Biochemist: The target is a bacterial MoxR-like ATPase: MRGFESIEALEDALRAQHYLVDEGLATVLFLALRLGKPLLVEGEPGVGKTELAKALAAAAGAPLHRLQCYEGIDVHHALYDWDYPRQLLHLRAGGSGQLYAEEFLLRRPLLEALDGSGGVLLIDELDRADDEFEAFLLEFLSDFQVTIPEIGVVSAERPPAVIITSNRTRDLHEALKRRCLYHWIDHPDLERETQILRVRLPELPESLVRQVCGFVHELRWLDLYRLPGVGETLDWAQSLAALGREEIDTVATDRTLGALLKSRDDIERLRADGLEERVARVRDAPG

The starting minibinder is: SELERFARLMMSIFLSQLRNGDGEDIIDQSFDVLIDSGMSPERRQILEDAQAEIRRLAAARRQ

In silico complex, binder last:
């Protein structure tokens, strides 16, 4: 990955990709790129961890290789596997000696990232994987080189920039964390989320954007099971606009709560708290 | 001020690296990268002060 010349250049390039980064994240990302170290980004769901990697790849004009982690992920889902059905057909056709030829190799995201492009490798939600997979990943990230017994050594001439995300559903292994630079992404404050919506949804009325963000930020005072992230805020704003709204109102809000909240208990909690009064308060707020 | 905000940011980043078990060489490398990226004289002084303080804190932890 060719580095950006300054932190400001990195910020500007990400902004051009509609990703607003604070100076802390921009600084740590800049350091990670220059030092060739993975960046571990943690935060609650919906704070823009995955979007950072997508924006970086777009800003650099480079490919994005995404590995989505899950329980039970292993080398054959992350790095490579063999196309056994095609190998069997090759054997039936009288083939020999070439069962482990490149045509039968199934390249997974980690192997694709060794293609020499110098792109971005996103390891998404690593906290869902187990310790064994983390140990494998630690070894992979050390040299960007793997040995596939049937083929030999595969290595990257230009290693990718690596971004690892975690929702911190469990603690990652200490050895892995020591290989990474680290940043925690908080939910944006009101001003920042308003700017994010202005950048992402420039066609919406300013009053609607501000009121949507104000409403969402007041939800922090409720003991909700899961607070909405930026994605839900965007979806909700678009839902209200699709109903022809230039400002929030109680009827439209009540009917679109499913775009904002993903738990029936949270929806009922908000309704019970006094939806009409909350909408009115947000509409009357200055600015 | 802008410079006070920058100073707090740099200390936060270096302290985070120290707490995550990064060695002093990684912190020194980070300092070098930031200096080489181009800094005003005022920001450079803040980085040098932060590096010195982090080195002092790291030395205290080793005792």
């Amino acid at each position: 990955m060719r580095g950006f010349e300054s932190i400001e250049a990195l910020e500007d390039a990400l902004r051009a990709q509609h990703y607003l980064v604070d100076e802390g994240l921009a600084t740590v990302l800049f350091l990670a790129l220059r030092l060739g170290k993975p960046l571990l980004v943690e935060g609650e769901p919906g704070v823009g961890k995955t979007e950072l990697a997508k924006a970086l790849a777009a800003a650099a004009g480079a490919p994005l290789h995404r590995l989505q982690c899950y329980e039970g992920i292993d080398v054959h889902h992350a790095l490579y596997d063999w196309d056994y059905p095609r190998q069997l057909l090759h054997l039936r056709a009288g083939g020999s000696g070439q069962l482990y030829a490149e045509e039968f190799l199934l390249r997974r995201p980690l192997l694709e990232a060794l293609d020499g492009s110098g792109g971005v490798l996103l390891i998404d939600e690593l906290d869902r994987a187990d310790d064994e997979f983390e140990a494998f990943l630690l070894e992979f990230l050390s040299d960007f080189q793997v040995t596939i017994p049937e083929i030999g050594v595969v290595s990257a001439e230009r290693p990718p920039a690596v971004i690892i995300t975690s929702n911190r559903t469990r603690d990652l292994h200490e050895a892995l964390k020591r290989r990474c630079l680290y940043h925690w992404i908080d939910h944006p404050d009101l001003e920042r989320e308003t700017q994010i919506l202005r950048v992402r949804l420039p066609e919406l009325p300013e009053s609607l954007v501000r009121q949507v963000c104000g409403f969402v930020h007041e939800l922090r005072w409720l003991d909700l099971y899961r607070l909405p992230g930026v994605g839900e805020t965007l979806d909700w704003a678009q839902s209200l606009a699709a109903l022809g709204r230039e400002e929030i109102d109680t009827v439209a809000t009540d009917r679109t709560l499913g775009a904002l909240l993903k738990s029936r208990d949270d929806i009922e909690r908000l309704r019970a708290d006094g939806l009409e009064e909350r909408v009115a308060r947000v509409r009357d707020a200055p600015g | 001020s802008e410079l006070e905000r920058f100073a707090r940011l740099m200390m936060s980043i270096f302290l985070s690296q120290l707490r995550n078990g990064d060695g002093e060489d990684i912190i020194d490398q980070s300092f070098d990268v930031l200096i080489d990226s181009g800094m005003s004289p005022e920001r450079r002084q803040i980085l040098e002060d932060a590096q010195a303080e982090i080195r002092r804190l790291a030395a205290a932890r080793r005792q």

Structural biologist: Every structure and outcome here comes from computational prediction, with nothing measured in a lab.

Biochemist: What does L9→K do in the binder's first helix?

Structural biologist: It brings a large predicted loss. L9 rests against the target's E23 and G24, whereas the lysine variant cannot be placed with confidence. A positive charge near E23 is apparently no substitute for the leucine's packing.

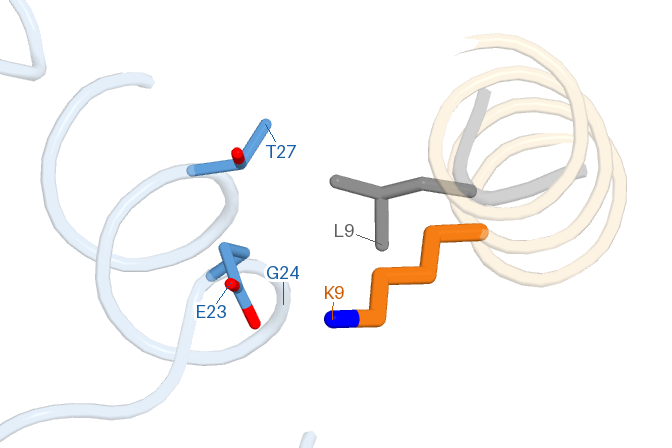
L9→K, with the old side chain in gray, the new one in orange, and target residues E23, G24 and T27 in blue. In every panel, a dashed line is a polar contact in that particular model; the text follows the consensus of the predictions, so the two can differ.

Biochemist: And an aromatic ring there, L9→Y?

Structural biologist: That comes out far behind the starting design, with no reliable binding arrangement. The ring may fit poorly against target E23 and G24, though that is only an inference.

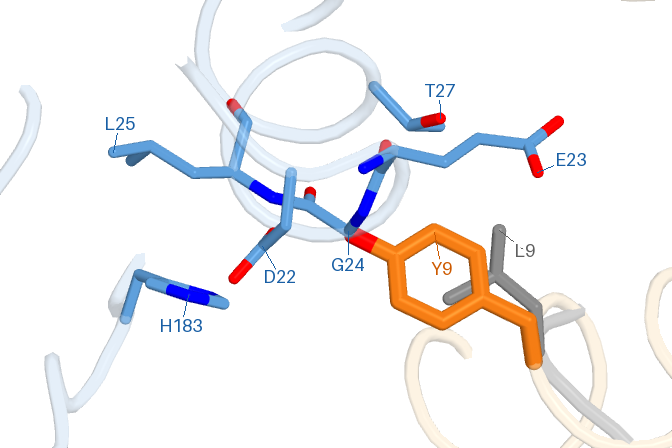
L9→Y, overlaid on the earlier design's pose, near target E23, G24, T27 and H183.

Biochemist: What about S37→I, in the second helix?

Structural biologist: It outperforms the start in silico. Serine touches target F30; isoleucine reaches both F30 and I7, and binder Q29 picks up target L35. A larger, nonpolar side chain probably suits this hydrophobic patch better than a hydroxyl. This variant becomes the template, the design that further edits build on.

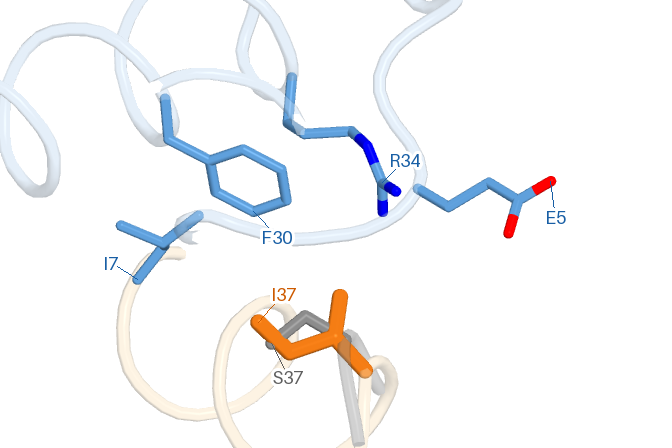
S37→I beside target E5, I7, F30 and R34.

Biochemist: How does V33→F fare, one helical turn earlier?

Structural biologist: It is predicted to be severely damaging. Valine nestles among target F30, L31, R34 and L35, and with phenylalanine the model finds no convincing complex. The space may be too tight for a ring.

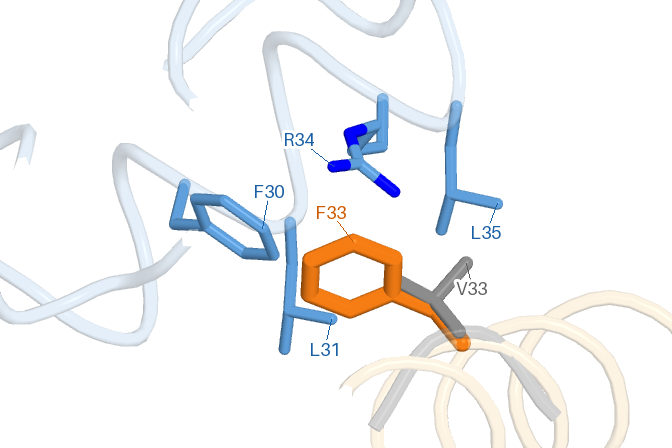
V33→F, overlaid on the earlier pose, among target F30, L31, R34 and L35.

Biochemist: And the more flexible V33→M?

Structural biologist: This also falls far behind the template, and the binder's placement becomes uncertain. Both replacements are hydrophobic but larger, which suggests that this site prefers valine's compact shape.

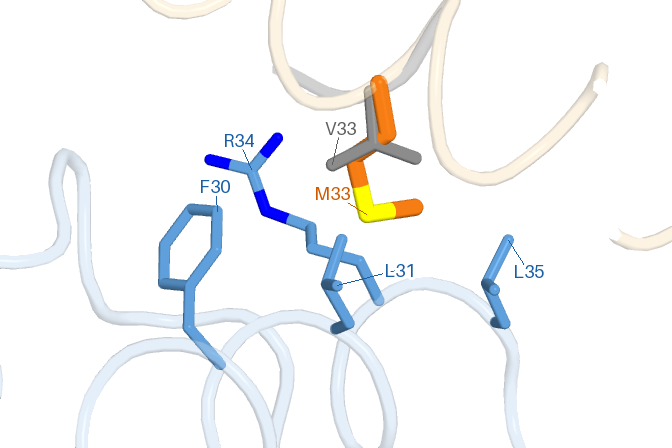
V33→M, overlaid on the earlier pose, among target F30, L31, R34 and L35.

Biochemist: What happens next door, with L34→M?

Structural biologist: It underperforms the template in silico. Leucine contacts target L31, while methionine reaches I7 and T27 as well. The contacts don't explain the loss, but they show that touching more residues need not help.

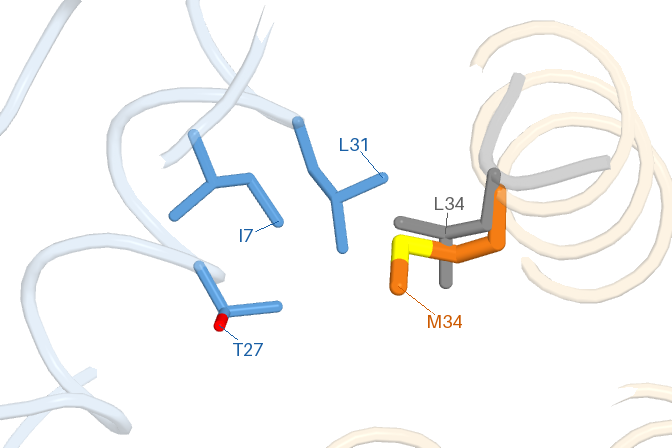
L34→M beside target I7, T27 and L31.

Biochemist: Back in the first helix, what does Q17→G do?

Structural biologist: It gives a predicted gain and joins the template. Glutamine lies against target L181, while glycine has no lasting contact. Elsewhere, binder I13, F14 and N20 gain contacts with target G24, L31 and Y182, respectively, while binder L9, V33 and I37 lose theirs with target G24, F30 and I7. Removing the side chain may let the helices settle differently.

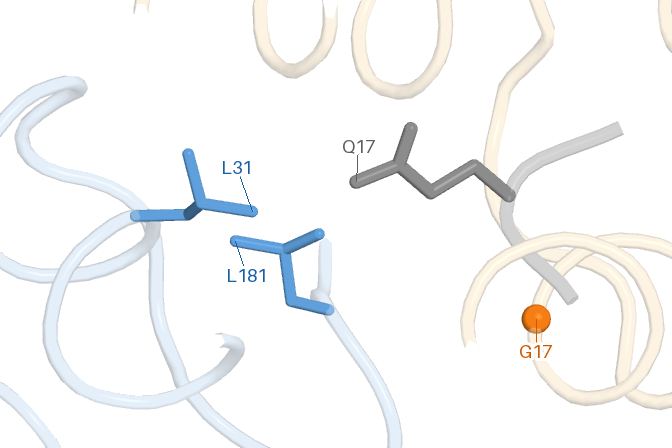
Q17→G near target L31 and L181.

Biochemist: What about shortening a side chain with L9→A?

Structural biologist: That variant is far less likely to bind, by the model. The template's L9 leans on target E23, and with alanine no dependable pose emerges. This template may rely on that packing.

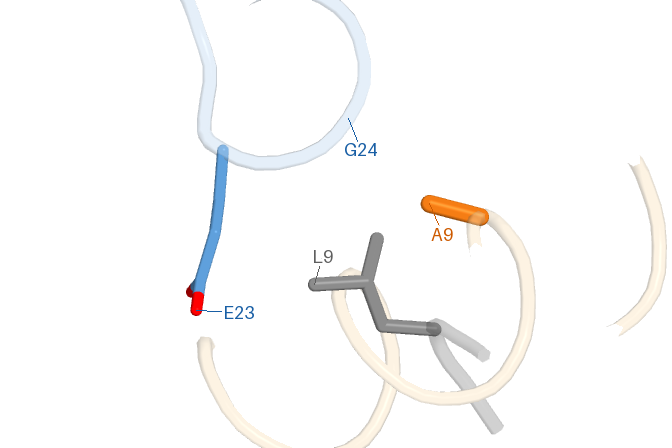
L9→A beside target E23 and G24.

Biochemist: And S30→W, in the second helix?

Structural biologist: The predicted loss is large. Serine sits against target L31, and the tryptophan variant has no well-defined position on the target. There is probably too little room for so bulky a ring system.

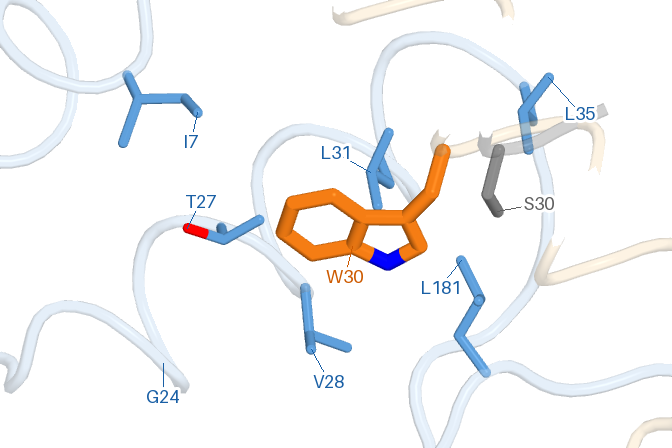
S30→W, overlaid on the earlier pose, near target T27, V28, L31, L35 and L181.

Biochemist: How about D22→V, in the loop between the first two helices?

Structural biologist: It comes out ahead and is carried into the template. Aspartate touches target L181 and hydrogen-bonds to the backbone of Y182. Valine gives up that bond but lies against target C180, L181 and Y182. Nonpolar packing along this strand may be worth more than a hydrogen bond that requires partly burying a charge.

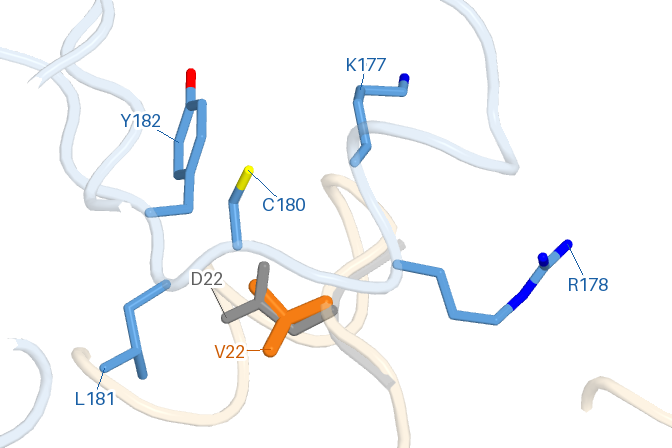
D22→V beside target K177, R178, C180, L181 and Y182.

Biochemist: What does Q29→F do in the second helix?

Structural biologist: It is predicted to be tolerated, with no real gain, so glutamine stays. Either side chain touches target L35, and the ring finds no additional partner.

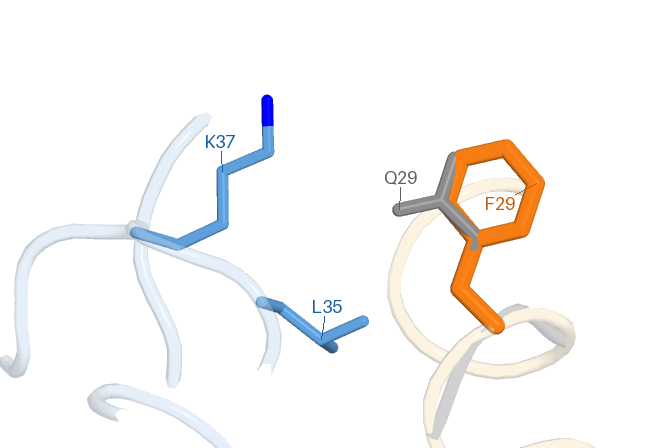
Q29→F near target L35 and K37.

Biochemist: And I26→M, earlier in that helix?

Structural biologist: It comes out level in the prediction. Both residues meet target K37, R179 and L181, although binder V22 loses target C180. This site seems to accept either hydrophobic shape, and the template keeps isoleucine.

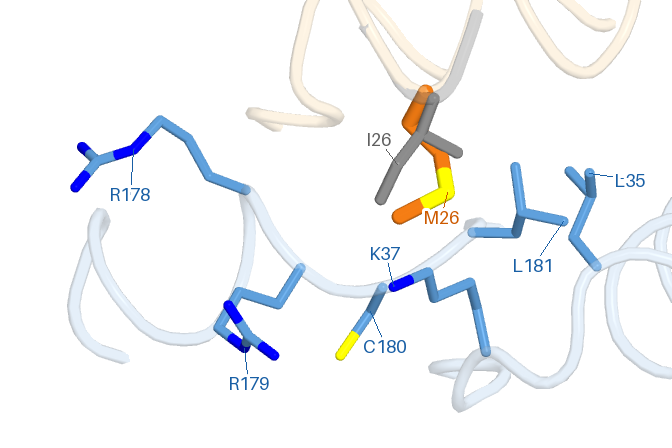
I26→M among target K37, R179, C180 and L181.

Biochemist: What about N20→Q, at the end of the first helix?

Structural biologist: The prediction is about the same, so the edit is set aside. The longer amide preserves the hydrogen bond to target R168 and the contact with Y182, which may explain the tolerance, even though binder V22 no longer touches that tyrosine.

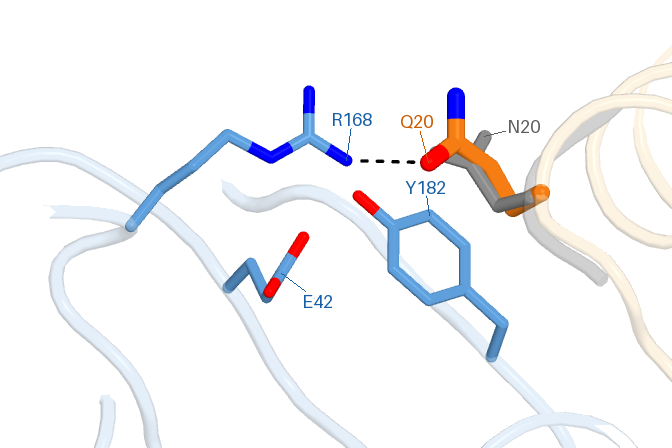
N20→Q near target E42, R168 and Y182.

Biochemist: How does L9→Q fare on this template?

Structural biologist: It is predicted to be tolerated, though it isn't adopted. Glutamine keeps leucine's contact with target E23, while binder R5 loses its salt bridge to that glutamate. The earlier edits at position 9 sit on different templates, so the contrast could reflect either the side chain or the background.

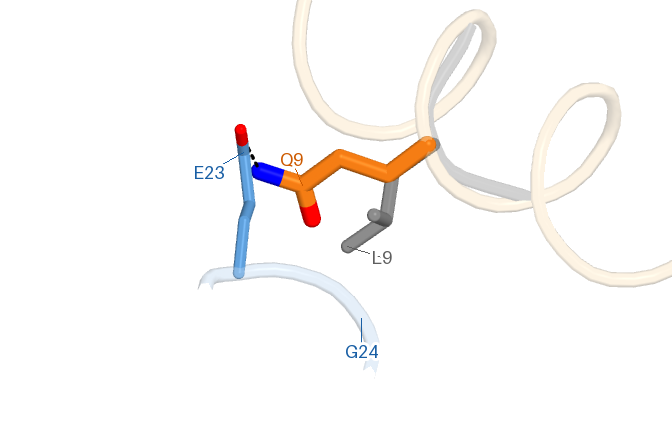
L9→Q beside target E23 and G24.

Biochemist: And I13→V, a turn further along?

Structural biologist: It roughly matches the template in silico, and isoleucine stays. Valine still reaches target G24 and T27, so the extra carbon appears dispensable.

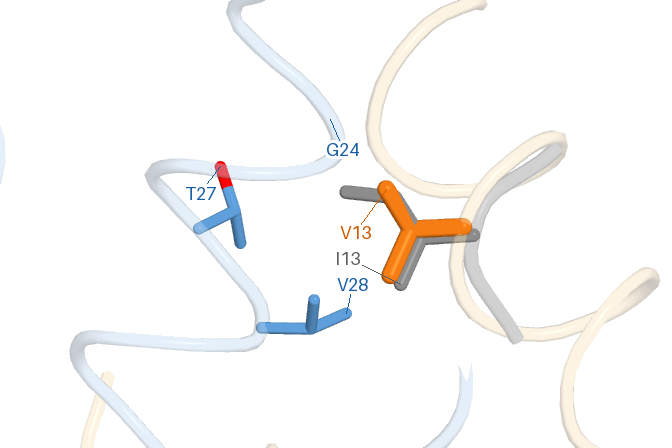
I13→V beside target G24, T27 and V28.

Biochemist: What does G38→A do, in the loop after the second helix?

Structural biologist: Its predicted effect is neutral, leaving the template unchanged. Neither residue makes a persistent contact with the target.

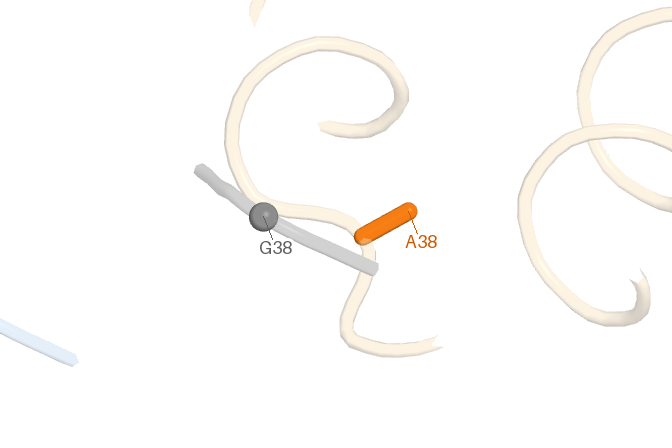
G38→A, with no target residue close enough to be drawn.

Biochemist: And removing a side chain altogether, with L9→G?

Structural biologist: It comes out about even in the prediction and isn't kept. Both leucine's contact with target E23 and binder R5's salt bridge to it disappear. Those contacts don't explain why glycine is tolerated when alanine is so damaging. Perhaps V22, absent from the alanine variant, makes the binder less dependent on position 9.

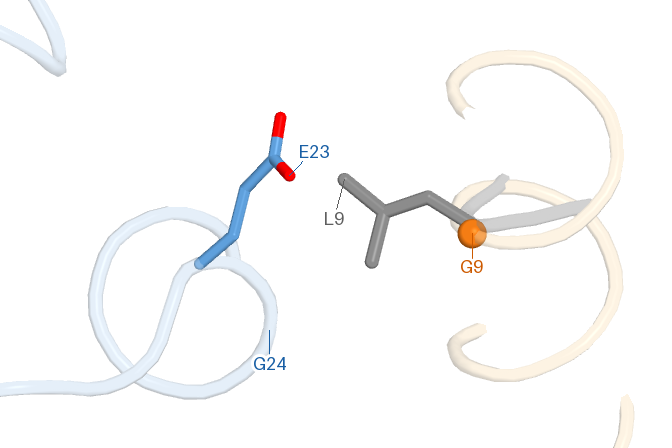
L9→G near target E23 and G24.

Biochemist: Which design is best overall?

Structural biologist: The template carrying S37→I, Q17→G and D22→V, which far outperforms the start in silico and has a confidently predicted interface: SELERFARLMMSIFLSGLRNGVGEDIIDQSFDVLIDIGMSPERRQILEDAQAEIRRLAAARRQ

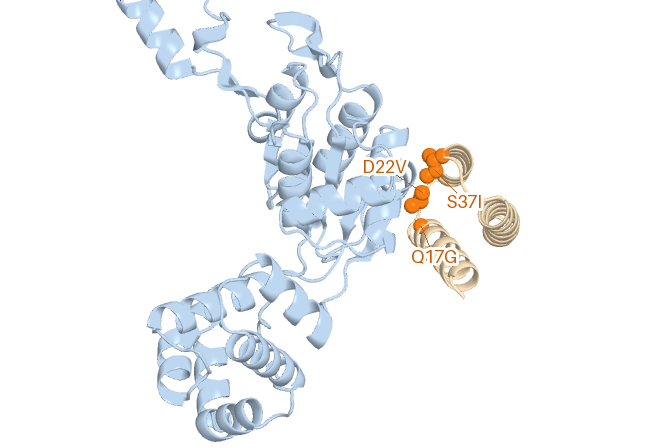
The whole final complex, with the target in pale blue, the binder in pale orange and the side chains that differ from the start as orange spheres.

Biochemist: So what does this target want from a binder?

Structural biologist: The predictions favor closely fitting, mostly nonpolar side chains along the target helix spanning E23 to L35. Binder I13 covers target G24 and T27, and binder F14, S30, V33 and L34 gather around target L31. Isoleucine is preferred to serine at binder position 37, against target F30, and glycine to glutamine at 17.

A second patch centers on the binder's loop, where the backbones of G21 and G23 hydrogen-bond to that of target R178. Here the model favors valine at 22 against target C180 to Y182, and accepts isoleucine or methionine at 26 and either amide at 20, facing target R168.

The predictions argue against tryptophan at binder position 30, phenylalanine or methionine at 33, and methionine at 34. Leucine is the safest choice at 9: lysine, tyrosine and alanine are heavy predicted losses on earlier templates, and tolerance of glutamine or glycine is shown only with all three retained edits in place.